Engineer: The target is an EthD domain-containing protein from Pseudomonadota: MLKLVAVWSAPKPEDREAFETAYANVHAPLARALPNLTSLETILVAEGLEGAEAGAYRFAIMTWPDKAALERDEQTPEWLALRADAGGMIERFGVTLVSSIGHDG

The starting design is an 85-residue minibinder: MSLEERVKEAAIEMAKNSPDPELREAARNPDYELKPVISARYFLENLTEEAIENGIVYVLKRRKGALEWEILPGLRLRDVLKALQ

Modelled complex:
């Protein structure tokens, strides 16, 4: 299985409700619309391990059967909409988004 | 016809009459293929007030036969649903 792990930094505390509204009603549904995606897991970070700093605000784990499936999704209008929405959220909320591609271990 | 299909068709019809010339011209040109993408897809079966107020129907275009899509201005889900009434 091929996986993409997306890591979001925290928006300002006063912007978190608006971020969560945009994420739940626009961003995550766009990801779920990808025609070749097997699954999407979304994680809201609650705390750092053993009282440490958490280091991130949200994770998304996206799973495809293989790299060819991801490459097919990269050619879809759904992908463009998702990437455009991510850019809009980065700009609107001043957050970072770092995405890495790997294999299940 | 499913609600999703009706919303997508309504989005294309709204695009044809949009005050935005980029959206209108793309929707009226038979050489382009349009693809609406609904941000609140999971909520269409249970249209909550939050999904209606915040949802977006993104409209993508490409010239027929092309590989790459281009994004057009989106439509508010609330407005598309109103157009179905």
């Amino acid at each position: 299985m091929l996986k993409l792990v997306a890591v979001w930094s925290a928006p300002k505390p006063e912007d978190r409700e608006a971020f969560e509204t945009a994420y739940a009603n626009v961003h995550a549904p766009l990801a779920r619309a990808l025609p070749n995606l097997t699954s999407l897991e979304t994680i809201l970070v609650a705390e750092g391990l053993e009282g440490a700093e958490a280091g991130a605000y949200r994770f998304a784990i996206m799973t495809w059967p293989d790299k060819a499936a991801l490459e097919r999704d990269e050619q879809t209008p759904e992908w463009l909409a998702l990437r455009a929405d991510a850019g809009g959220m980065i700009e609107r909320f001043g957050v970072t988004l770092v995405s890495s591609i790997g294999h299940d271990g | 016809m499913s609600l999703e299909e009706r919303v997508k068709e309504a989005a294309i019809e709204m695009a044809k009459n949009s005050p935005d010339p980029e959206l209108r011209e793309a929707a009226r040109n038979p050489d382009y293929e349009l693809k609406p993408v609904i941000s609140a897809r999971y909520f269409l079966e249970n249209l909550t007030e939050e999904a209606i107020e915040n949802g977006i129907v993104y409209v993508l275009k490409r010239r027929k036969g092309a590989l790459e899509w281009e994004i057009l201005p989106g439509l508010r889900l609330r407005d598309v649903l109103k157009a179905l009434q």

Where do they meet?

Analyst: On a largely helical face of the target. Binder strand residues K35, V37, Y58 and L60 cover the stretch from target P77 to D85, while binder loops and helix 3 meet the stretch from T21 to R32. All structures and outcomes here are computed predictions, with nothing measured.

Engineer: Binder loop residue F43 only grazes target A24 and N25. Does F43→R undermine what the design already does well?

Analyst: Yes, predicted binding falls sharply, so the starting sequence remains the working design. The variant has no reliable placement on the target, and such faint original contacts don't explain why.

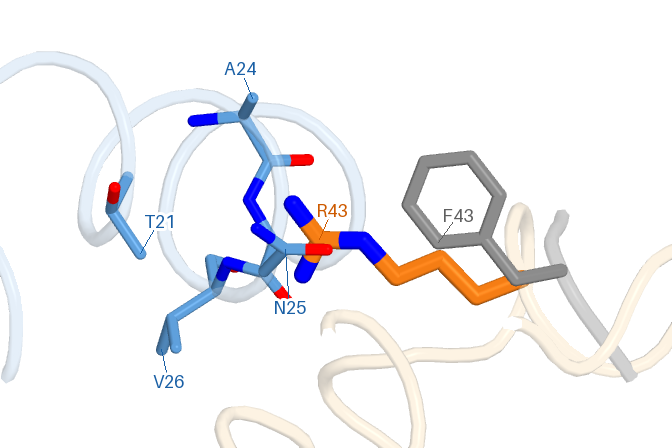
Binder F43→R near target A24 and N25, with the old side chain gray, the new one orange and target residues blue. Throughout, dashed lines are the polar contacts of just the one model drawn; the discussion ignores those that don't recur across predictions.

Engineer: Binder L60, on strand 2, rests against target P77 and L80, and loop residue E70 brushes L80. How do L60→E and E70→V change affinity?

Analyst: They are predicted to lower it greatly, and both are dropped. No dependable complex emerges. A carboxylate against that nonpolar patch is plausibly costly, though the round doesn't separate the replacements.

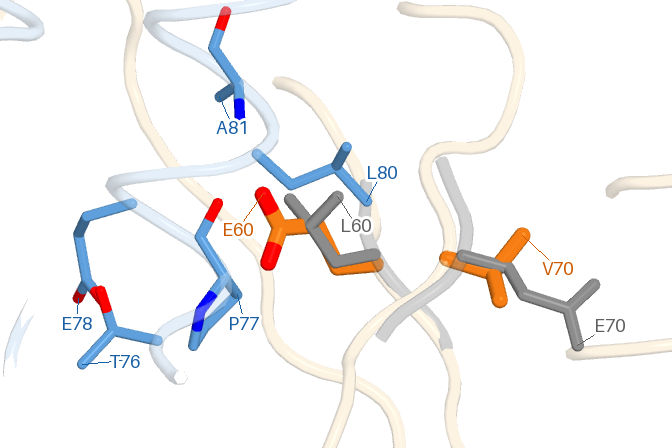
Binder L60→E and E70→V near target P77 and L80.

Engineer: Binder loop residue W69 also lies against target P77. Tighter or looser after W69→H with its neighbour E70→H?

Analyst: Much looser in the prediction, with no clear binding position, so neither stays. Histidine may cover the proline less well than tryptophan's broad ring, but either replacement could be responsible.

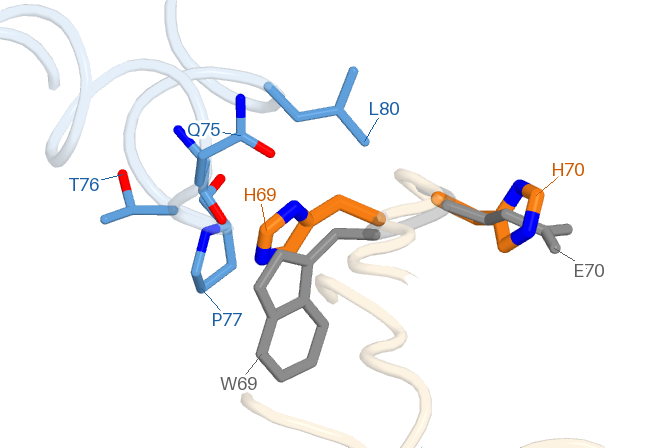
Binder W69→H and E70→H beside target Q75, P77 and L80.

Engineer: Binder Y58, on strand 2, touches target L30 and A81 and hydrogen-bonds to D85. Does Y58→E, paired with the peripheral F43→E, undermine the working design?

Analyst: Yes, severely by prediction, and the pair is set aside. The docking is uncertain. I suspect glutamate at 58 sacrifices ring packing and repels D85, although F43→E may contribute.

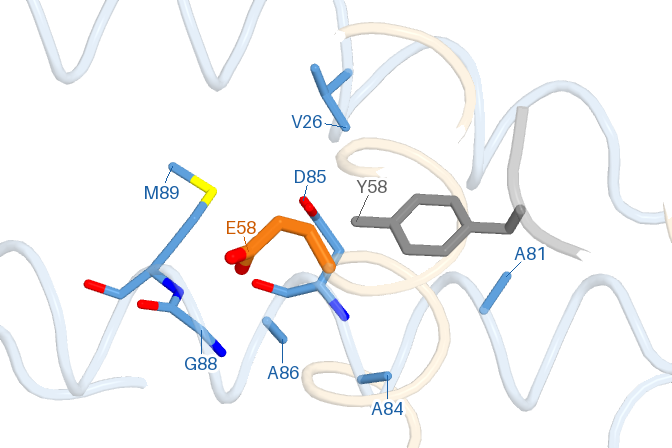
Binder Y58→E among target V26, A81 and D85.

Engineer: Binder loop residue Y42 leans on target R32. What does Y42→E do to affinity?

Analyst: It raises predicted affinity and enters the working design. E42 forms a salt bridge with R32 and touches target P29. An opposite charge seems to suit that arginine better than a ring.

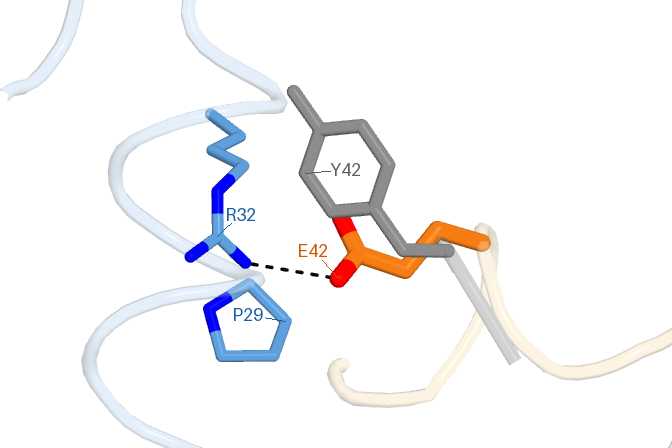
Binder Y42→E with target P29 and R32.

Engineer: Binder F43 now contacts target N25 and P29, while loop residue G55 has no consistent partner. Tighter or looser with F43→R and G55→S?

Analyst: Far looser, as modelled, so we keep only Y42→E. Without a credible bound arrangement, the cause is unclear and can't be assigned to either replacement.

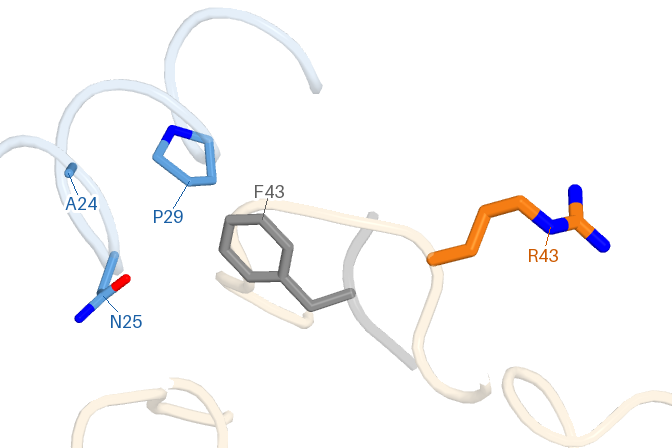
Binder F43→R beside target A24, N25 and P29.

Engineer: Binder E42 pairs with target R32, and E50, on helix 3, hydrogen-bonds to target N25. Do E42→L and E50→N undermine binding?

Analyst: Yes, the predicted loss is large, and both glutamates stay. The variant's position is unresolved. Leucine cannot make the salt bridge, and the shorter asparagine may miss N25; either could matter.

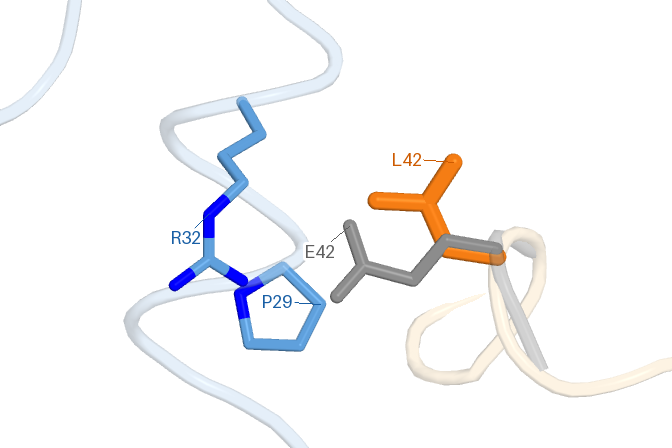
Binder E42→L near target P29 and R32.

Engineer: With binder E50 on target N25 and binder W69 on target P77, how do E50→Y and W69→Y change affinity?

Analyst: Expected affinity drops steeply, so neither is kept. There is no trustworthy complex to inspect. Tyrosine might crowd N25 or cover less of P77, but those effects aren't isolated.

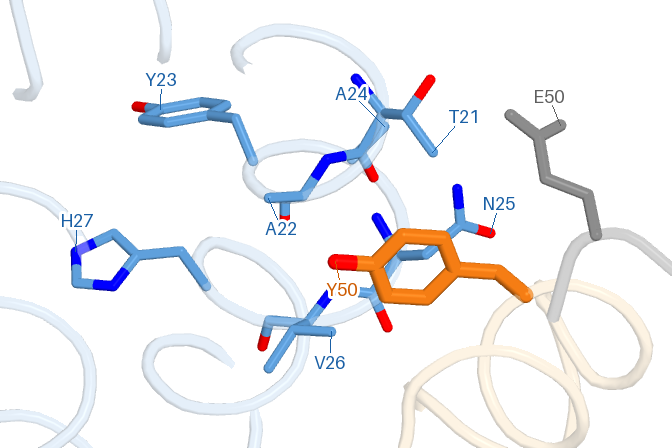
Binder E50→Y near target T21, N25 and V26.

Engineer: Binder loop residue S39 nestles against target V26 and L30, and F43 against N25 and P29. Tighter or looser after S39→V and F43→V?

Analyst: Much looser by prediction, leaving the working design as it is. No convincing fit appears. A branched side chain may be awkward in serine's space, though the change at 43 clouds that reading.

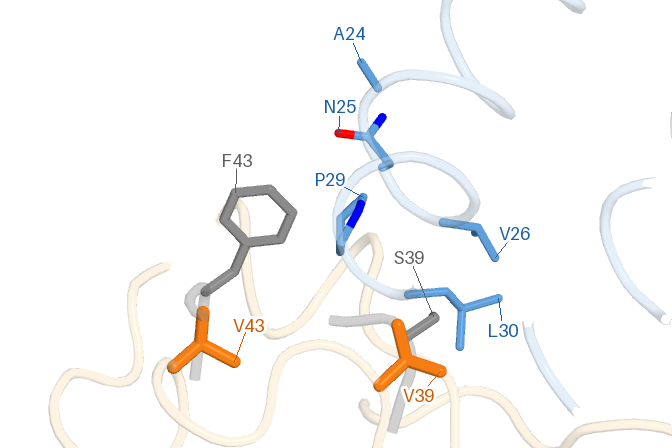
Binder S39→V and F43→V with target N25, V26, P29 and L30.

Engineer: Binder K35, on strand 1, touches target P77, and F43 still meets N25 and P29. Do K35→A and F43→R undermine the working design?

Analyst: No, they build on it with a large predicted gain, and both carry forward. A35 still touches P77, while R43 has no lasting target contact. Alanine may supply the packing without lysine's charge and flexibility. Since F43→R fares badly in earlier rounds, K35→A is the tempting explanation, but it isn't tested alone.

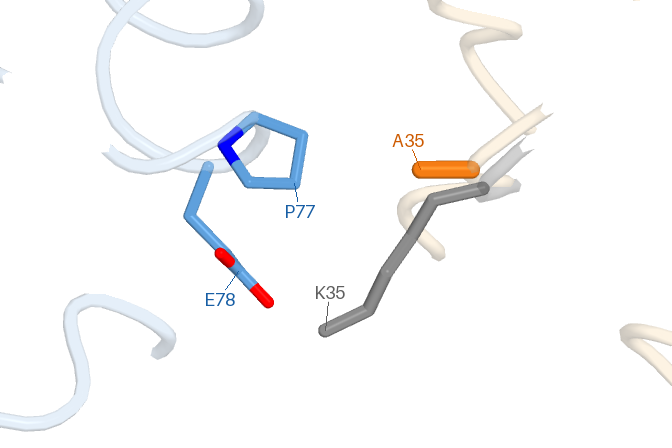
Binder K35→A beside target P77 and E78.

Engineer: Binder E50 both packs against and hydrogen-bonds to target N25. How does E50→H alone affect affinity?

Analyst: It lowers computed affinity, so E50 stays. Histidine keeps the hydrogen bond but loses the packing, and binder I71 loses contact with target A84. The flexible glutamate may seat the binder better than a rigid ring.

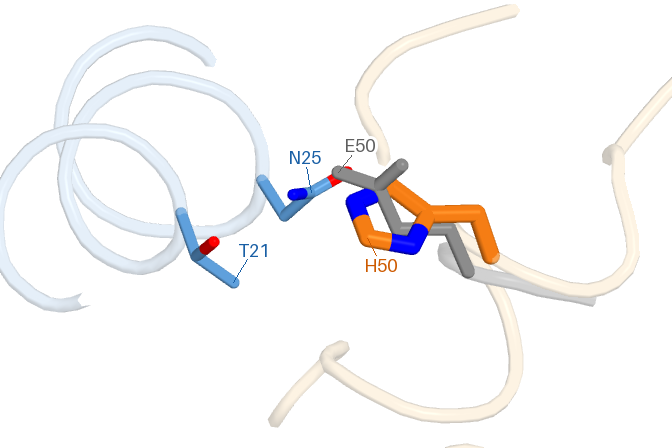
Binder E50→H with target T21 and N25.

Engineer: Binder G55 now skims target N25 and V26. Tighter or looser after G55→S by itself?

Analyst: Neither, really, in the prediction, and glycine stays. Serine adds a hydrogen bond to the N25 backbone, which perhaps only repays the cost of displacing water.

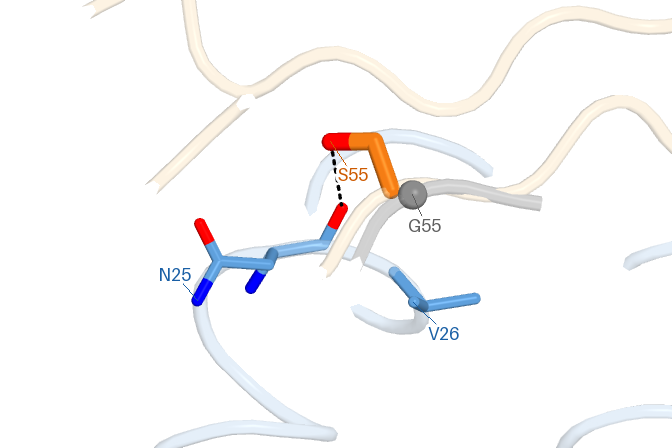
Binder G55→S beside target N25 and V26.

Engineer: Binder S39 still sits against target V26 and L30. Does S39→W undermine that fit?

Analyst: Yes, modelled binding is far weaker, so serine remains. The variant finds no reliable seat. Together with the valine round, this suggests there is little room here, even though the target surface is nonpolar.

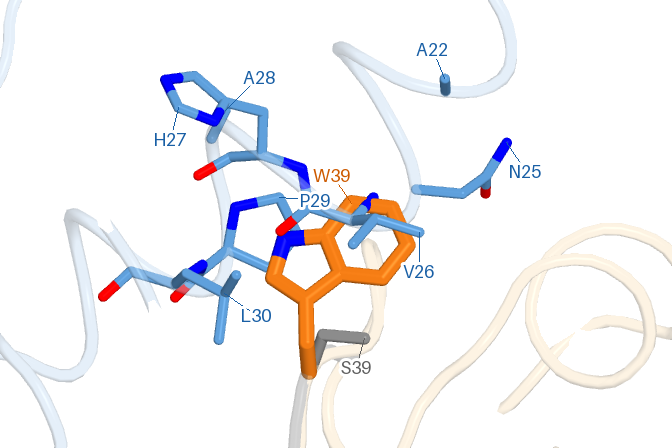
Binder S39→W near target V26, P29 and L30.

Engineer: Binder loop residue R41 contacts target N25, and L60 covers P77 and L80. How do R41→I and L60→M change affinity?

Analyst: They leave predicted affinity about unchanged and aren't adopted. I41 touches target A33, and M60 adds A81 to leucine's partners, while binder I71 loses target A84. Methionine apparently preserves the nonpolar packing, though gains and losses could be cancelling.

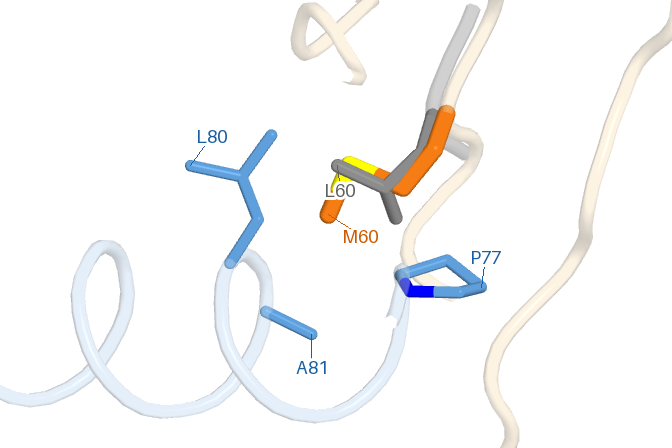
Binder L60→M with target P77, L80 and A81.

Engineer: Binder A51, on helix 3, hardly reaches target N25. Tighter or looser with A51→L?

Analyst: Tighter, as predicted, and it joins the working design. Leucine packs against N25, and binder E42 regains its packing and salt bridge with target R32, which are missing just before this round. The longer side chain may steady that side of the interface.

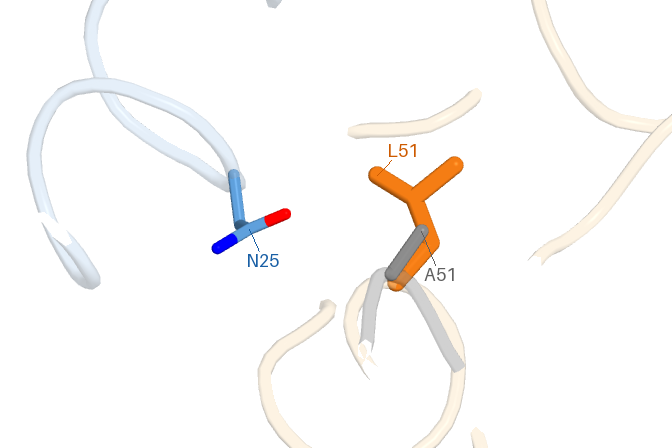
Binder A51→L beside target N25.

Engineer: Binder Y58 lies against target L30, A81 and D85, hydrogen-bonding to the aspartate. Does Y58→F undermine the working design?

Analyst: Yes, predicted binding weakens, so tyrosine stays. Phenylalanine keeps that packing and adds target V26, but the hydrogen bond goes, as does binder I71's contact with target A84. Only the hydroxyl differs, so its bond to D85 probably matters.

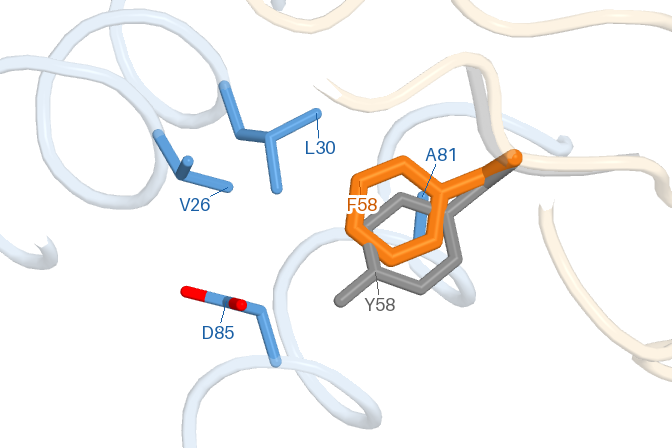
Binder Y58→F among target V26, L30, A81 and D85.

Engineer: Binder Y58 spans target L30 and D85, while L60 meets P77 and L80. How do Y58→P and L60→P change affinity?

Analyst: They cut expected affinity drastically, and neither is kept. No well-defined complex remains. Proline lacks the backbone NH used in strand pairing, so the pair probably distorts strand 2 besides removing two contacting side chains.

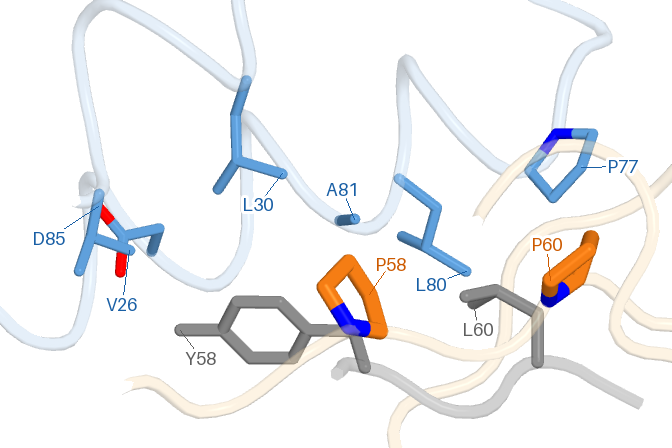
Binder Y58→P and L60→P near target L30, P77, L80 and D85.

Engineer: Which design comes out best overall?

Analyst: The one carrying K35→A, Y42→E, F43→R and A51→L, with a confidently modelled interface and far better predicted binding than the start: MSLEERVKEAAIEMAKNSPDPELREAARNPDYELAPVISARERLENLTEELIENGIVYVLKRRKGALEWEILPGLRLRDVLKALQ

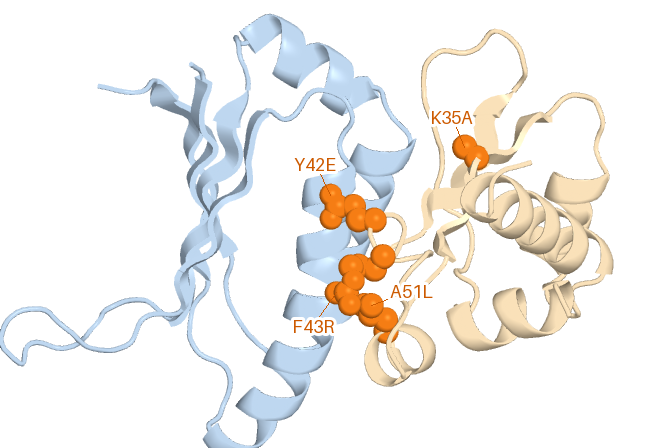
The whole final complex, with the target pale blue, the binder pale orange and side chains that differ from the start as orange spheres.

Engineer: What does this target want from a binder?

Analyst: The predictions favor nonpolar cover over target P77, L80, A81 and A84, supplied by binder A35, V37, L60, W69 and I71. At binder position 58 they favor tyrosine, with its ring on target L30 and A81 and its hydroxyl on D85. Along the other stretch, they favor a small serine at 39 against target V26 and L30, glutamate at 42 opposite target R32, and glutamate at 50 with leucine at 51 around target N25.

They disfavor bulk at binder position 39, rings at 50 and losing the hydroxyl at 58. Paired replacements also argue against acids or prolines at 58 and 60, and smaller rings at 69. Arginine at 43 is favored only in the company of A35, and an extra hydrogen bond, as at 55, need not improve predicted binding.